A methionine sits in the middle of this site on the TnpV protein from Eubacteriales, its greasy side chain offered from a helix. Around it lie leucines, a few acidic residues and a long loop.

The target sequence is: MMYTNVIGYQIPNLSLPKAKKTNLNRYGRMRLDYLEQNEPNLCDQMMLEGTLLPSCRKMGLDAQQMVDKTLHDLMQKAQMPDRKTNPLGWAQMCNSLKQQAEEMILPMLYEV

Our starting design, a 72-residue minibinder, is: TEVLKTFVRIVRRMIRKAKRQLRERRRTGASGELIAETEGLLKQAQAMLARLKEMLDPADVEEALEEGRHHH

Predicted starting complex, target first:
């Protein structure tokens, strides 16, 4: 679907976001990159409308909450090493479980 | 930095679209008002790209532009 004539006619006031407004968590950046690479026309339209970063930010925050909850649930079921006596083992288990949680959540970032 | 690199790719695409649209409108004899509006959009997008390049290191700019061509 092309909106080149309409969009080119109605000139939005393109402005750079402030540095704080370009902050996205990891999942928000993954969503932004997905849209730009796989849905470039939608991405461009959202940029012109001013909704691109707010949408990616919201989705990134939602995904972070879901990953955190899923990780917490997985850690309750796992036999976690003692963090104080085996900090490396604890960190390795957390990374493994976080990867597992992300595999369950990340597909939502790639839906249109 | 990564968000800004993505913006470089978006704005570059907007510039290409505006240039193509401008050429087509000139070729088909569009009104002077329409041509001037298209030129205005092009100038705004070019100014935004220039400001994005100032906010990024040269290596990051080159990386963003290479991704816009073809995967590496």
């Amino acid at each position: 679907m092309m909106y080149t004539n309409v969009i080119g006619y109605q000139i939005p006031n393109l402005s750079l976001p402030k540095a704080k407004k370009t902050n996205l968590n990891r999942y928000g950046r993954m969503r932004l990159d997905y849209l730009e690479q796989n849905e470039p026309n939608l991405c461009d339209q959202m940029m012109l409308e001013g909704t691109l970063l707010p949408s990616c930010r919201k989705m990134g925050l939602d995904a972070q909450q879901m990953v955190d909850k899923t990780l917490h649930d997985l850690m309750q079921k796992a036999q976690m090493p003692d963090r104080k006596t085996n900090p490396l083992g604890w960190a390795q288990m957390c990374n493994s479980l976080k990867q597992q949680a992300e595999e369950m959540i990340l597909p939502m970032l790639y839906e249109v | 930095t990564e968000v800004l690199k993505t913006f470089v790719r978006i704005v570059r695409r907007m510039i290409r679209k505006a240039k193509r649209q401008l050429r087509e409108r000139r070729r088909t004899g569009a009104s002077g008002e329409l041509i001037a509006e298209t030129e205005g959009l092009l100038k705004q997008a070019q100014a935004m790209l220039a400001r994005l390049k100032e906010m990024l290191d040269p290596a990051d700019v080159e990386e963003a532009l290479e991704e816009g061509r073809h995967h590496h």

That methionine is the target's M47. The binder's first helix meets it with F7, I10 and M14, while R9, R13 and K17 form salt bridges to the target's E36 or D44. The second helix follows the target's loop, mostly around L16.

Each candidate makes one substitution in the template, meaning the best binder so far. Every structure and outcome here comes from a model's prediction, not from an experiment.

Suppose T to S at position 6 were present. Would the design become a poorer binder? Prediction: no, a better one.

This first-helix threonine rests against the target's L32 and E36 and hydrogen bonds to D33. Serine, a methyl group smaller, keeps only L32, and the binder's R13 trades its salt bridge with target E36 for a hydrogen bond to that residue's backbone. Perhaps the smaller side chain lets the helix settle more comfortably. S6 joins the template.

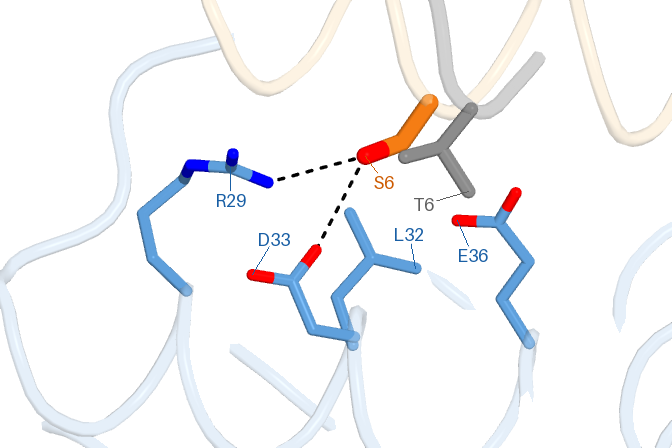
T to S at position 6, with the old side chain in gray, the new one in orange, and target residues R29, L32, D33 and E36 in blue. Throughout, dashed lines are the polar contacts of just the one model drawn; the text follows the consensus of the predictions, so the two can differ.

Does L to V at position 52 cost us anything in binding? Prediction: yes, a great deal is lost.

The binder's leucine reaches from the second helix to the target's L16. With valine, the complex can no longer be placed reliably. Valine is shorter and less at home in a helix, and either could matter.

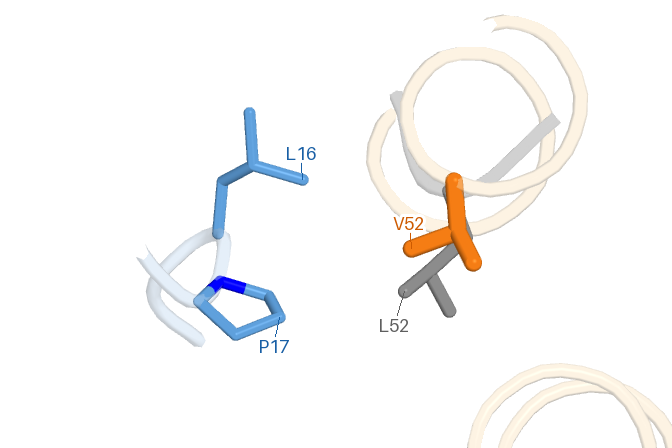
L to V at position 52, beside target L16 and P17.

What consequence does V to F at position 11 have for binding? Prediction: essentially none.

Valine, on the first helix, only grazes the target's M47, whereas phenylalanine lies against both M47 and L14. But the binder's L4 leaves target T22, and R13 loses its hydrogen bond to the E36 backbone. The gains and losses may cancel, and the template keeps valine.

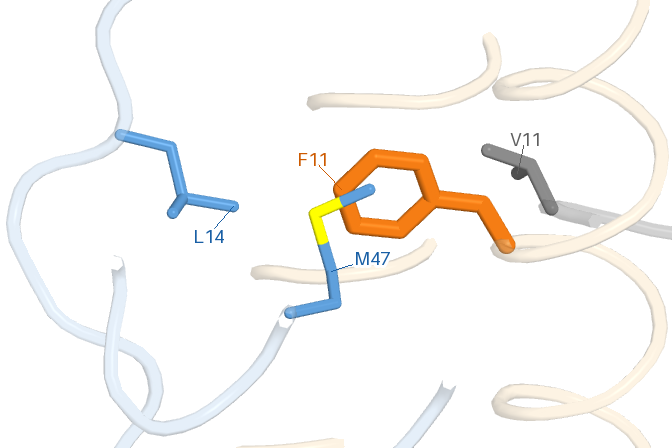
V to F at position 11, with target L14 and M47.

Relative to the template, is the candidate with E to Y at position 33 a tighter or a looser binder? Prediction: neither; affinity is about the same.

This second-helix glutamate has no lasting contact with the target. Tyrosine reaches the target's Y9, but the added contact seems to be worth little, and the substitution is not kept.

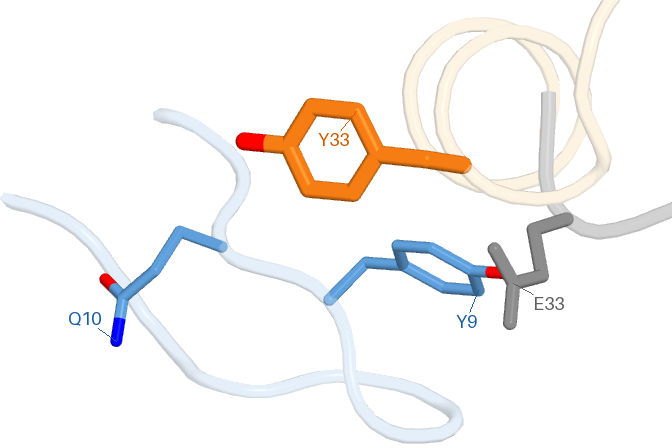
E to Y at position 33, with target Y9 and Q10.

Is the binder worse than the template after V to I at position 11? Prediction: yes, it binds worse.

Isoleucine turns valine's light touch on target M47 into a full contact, while the binder's R13 again loses its hydrogen bond to E36. The larger phenylalanine loses that bond too without harm, so neither size nor this bond alone explains the result. Valine stays.

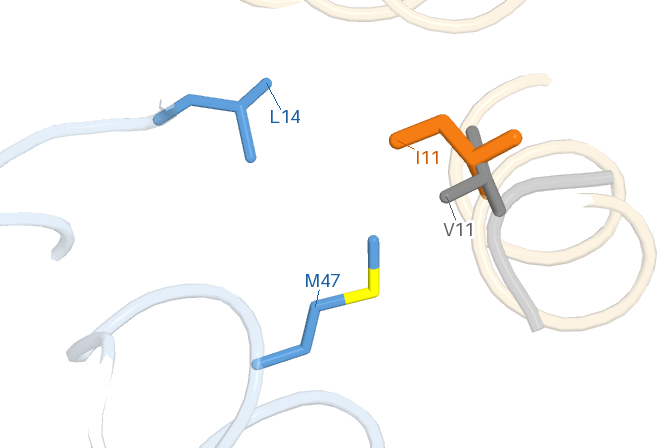
V to I at position 11, with target L14 and M47.

Any binding benefit from E to K at position 33? Prediction: no benefit, no harm.

Where glutamate has no steady partner, lysine just brushes the target's Y3, and the binder's V11 settles against target M47. With acidic, aromatic and basic side chains faring alike, position 33 looks peripheral. The template is unchanged.

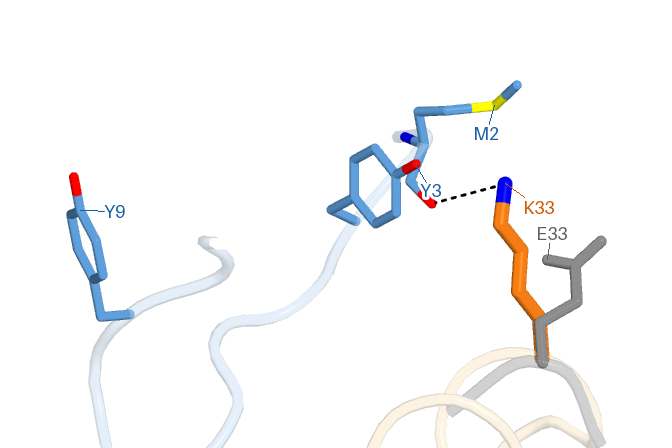
E to K at position 33, with target M2, Y3 and Y9.

Suppose we put in M to I at position 14. Would that make a poorer binder? Prediction: no, a better one.

From the first helix, both side chains touch the target's D44, M47 and L48, and the binder's R13 now also leans on D44. Isoleucine may fill the same hydrophobic space with less flexibility to give up on binding. I14 is carried forward alongside S6.

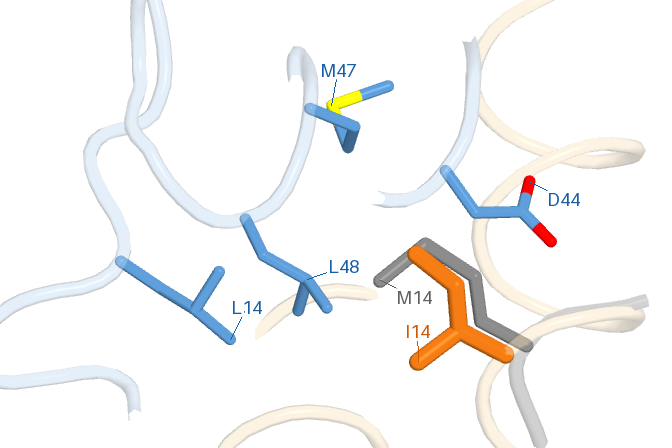
M to I at position 14, among target L14, D44, M47 and L48.

Does F to L at position 7 cost any binding? Prediction: no cost; binding holds.

The phenylalanine nestles among the target's P17, L32, M47 and L53. Leucine keeps all but L32, while the binder's V3 picks up target R29 and its L52 picks up target P17. An aromatic ring appears optional in this hydrophobic patch, though the template retains it.

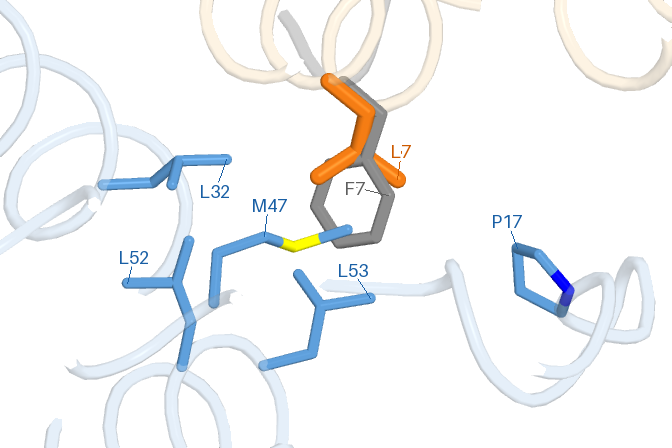
F to L at position 7, among target P17, L32, M47, L52 and L53.

What does R to L at position 13 do to binding? Prediction: binding becomes far weaker.

This first-helix arginine hydrogen bonds to the backbone of target E36, lies along P40 and D44, and forms a salt bridge with D44. Leucine can make neither polar interaction, which probably explains why no dependable binding arrangement emerges. Arginine stays.

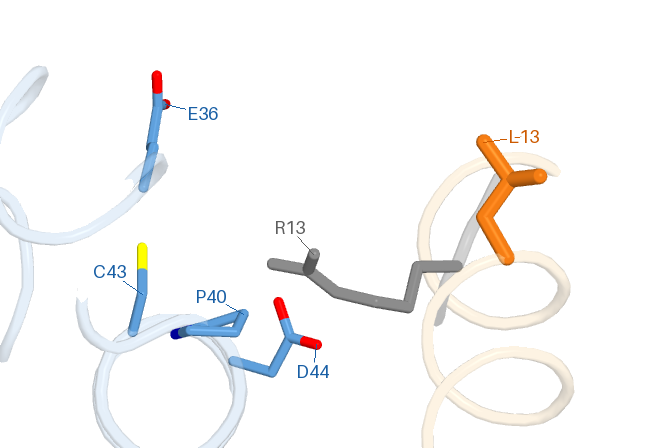
R to L at position 13, with target E36, P40, C43 and D44.

Next to the template, does R to Y at position 13 give a tighter or a looser binder? Prediction: much looser.

Tyrosine can donate a hydrogen bond, yet this candidate's position on the target is also uncertain. Both replacements lack arginine's positive charge and flexible reach, which seem to be what spanning target E36 and D44 takes. The template keeps R13.

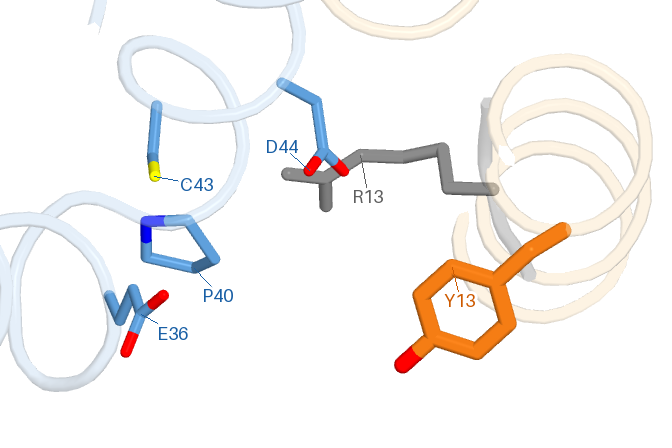
R to Y at position 13, with target E36, P40, C43 and D44.

Does I to F at position 10 leave the binder worse than the template? Prediction: yes, it binds far worse.

Isoleucine fits against the target's E36, C43 and M47, at the heart of the first helix's binding face. Phenylalanine yields no trustworthy complex, plausibly because its ring is too bulky for a spot where helices meet. I10 remains.

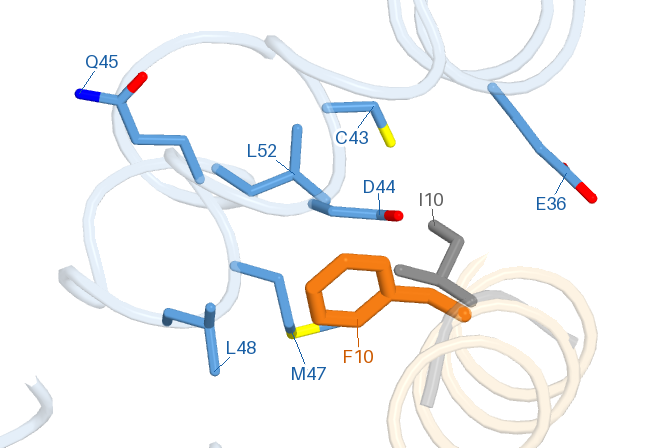
I to F at position 10, laid onto the template's pose, with target E36, C43, D44, Q45, M47, L48 and L52.

Is there any binding benefit from S to N at position 6? Prediction: none; it is a serious liability.

Serine sits against the target's L32, and with asparagine the binder finds no convincing placement. Since threonine also trails serine, limited room is a reasonable reading. Serine is retained.

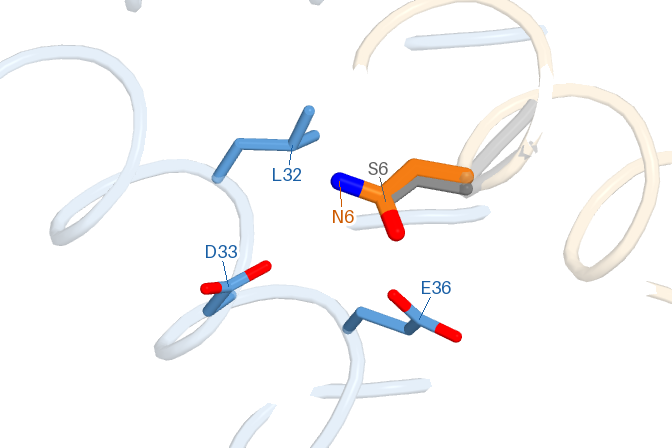
S to N at position 6, laid onto the template's pose, with target L32, D33 and E36.

Suppose the binder carried I to T at position 14. Would it bind more poorly? Prediction: yes, far more poorly.

Isoleucine's contacts with target D44, M47 and L48 give way to a complex too uncertain to read. Threonine shares its branching but is smaller and polar. Methionine and isoleucine both serve here, so ample hydrophobic surface is the likely requirement. I14 stays.

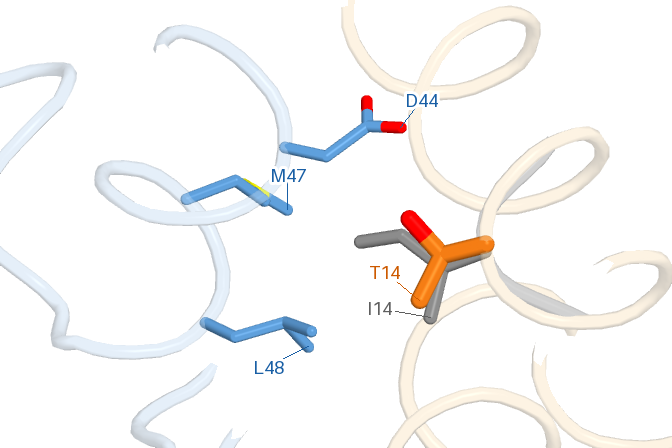
I to T at position 14, with target D44, M47 and L48.

Does Q to Y at position 44 cost us any binding? Prediction: no, it gains binding.

Glutamine, on the second helix, only skims the target's I11 and L14. Tyrosine presses against target L14 and L48 and hydrogen bonds to both the backbone and side chain of S15. A ring tipped with a hydroxyl seems well suited to this mix of leucines and polar loop groups.

The binder also shifts. Its F7 gains target L52, its A47 gains L14 and its M48 gains M47, while its M55 leaves L16 and its R13 stops leaning on D44 but keeps the salt bridge. Some of the benefit may come from this reseating. Y44 enters the template.

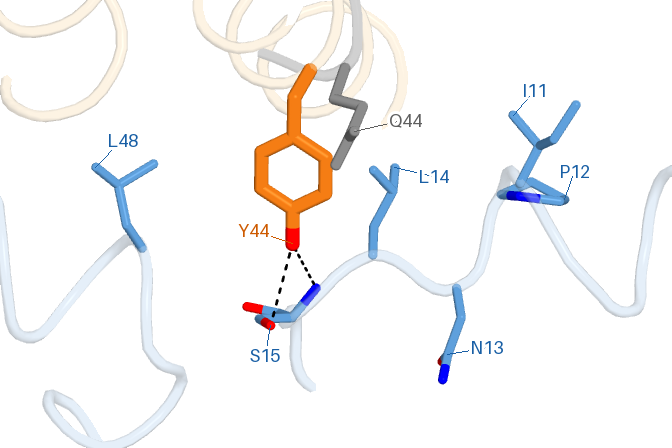
Q to Y at position 44, with target I11, P12, N13, L14, S15 and L48.

What consequence does F to I at position 7 have? Prediction: binding becomes weaker.

Phenylalanine now touches the target's P17, L32, M47, L52 and L53, and isoleucine holds only M47 and L53. The binder's V3 also loses target L32, and its L52 loses target L16. Leucine is tolerated, albeit in an earlier template, so the trouble may be isoleucine's branching close to the backbone. F7 is kept.

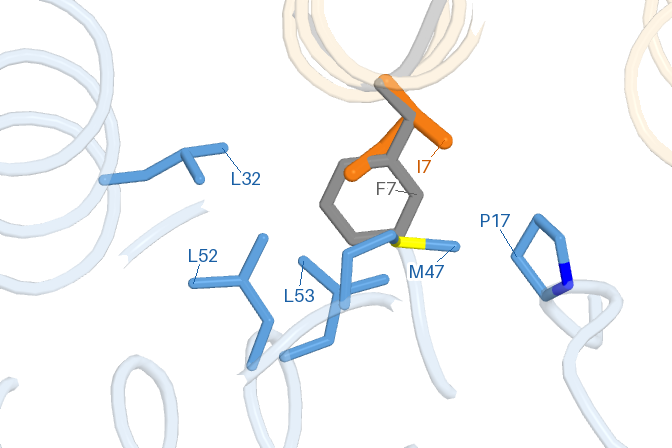
F to I at position 7, among target P17, L32, M47, L52 and L53.

Compared with the template, is the candidate with L to M at position 4 tighter or looser? Prediction: neither; affinity roughly matches.

Either side chain meets target T22 from the start of the first helix. Elsewhere, the binder's Y44 gains target I11 and drops its hydrogen bonds to S15, hinting that those bonds are not essential. Leucine stays.

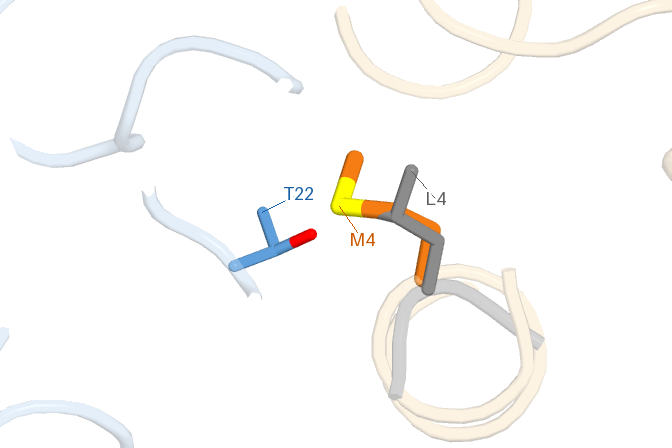
L to M at position 4, beside target T22.

The best design of the series combines T to S at position 6, M to I at position 14 and Q to Y at position 44. It is predicted to bind far better than the start, with a confidently modelled interface.

Its sequence is: TEVLKSFVRIVRRIIRKAKRQLRERRRTGASGELIAETEGLLKYAQAMLARLKEMLDPADVEEALEEGRHHH

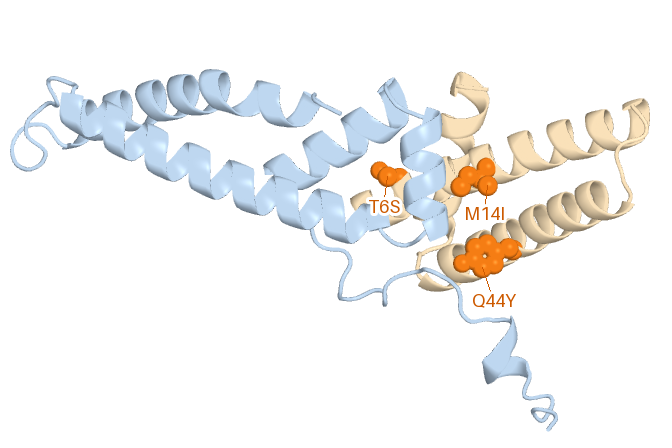
The whole final complex, with the target in pale blue, the binder in pale orange and the side chains that differ from the start as orange spheres.

So what does this target want? The predictions favor hydrophobic side chains fitted around its M47: phenylalanine or leucine at binder position 7, and isoleucine at 10 and 14. Beside them, they favor a small serine at 6 and an arginine at 13 that links the target's E36 backbone to D44. On the second helix, they favor tyrosine at 44 against target L14 and L48, and leucine at 52 against L16.

Binder positions 4 and 33 accept the substitutions tried, and 11 takes valine or phenylalanine. The predictions argue against isoleucine at 7 or 11, and much more strongly against asparagine at 6, a bulky ring at 10, uncharged leucine or tyrosine at 13, polar threonine at 14 and the shorter valine at 52.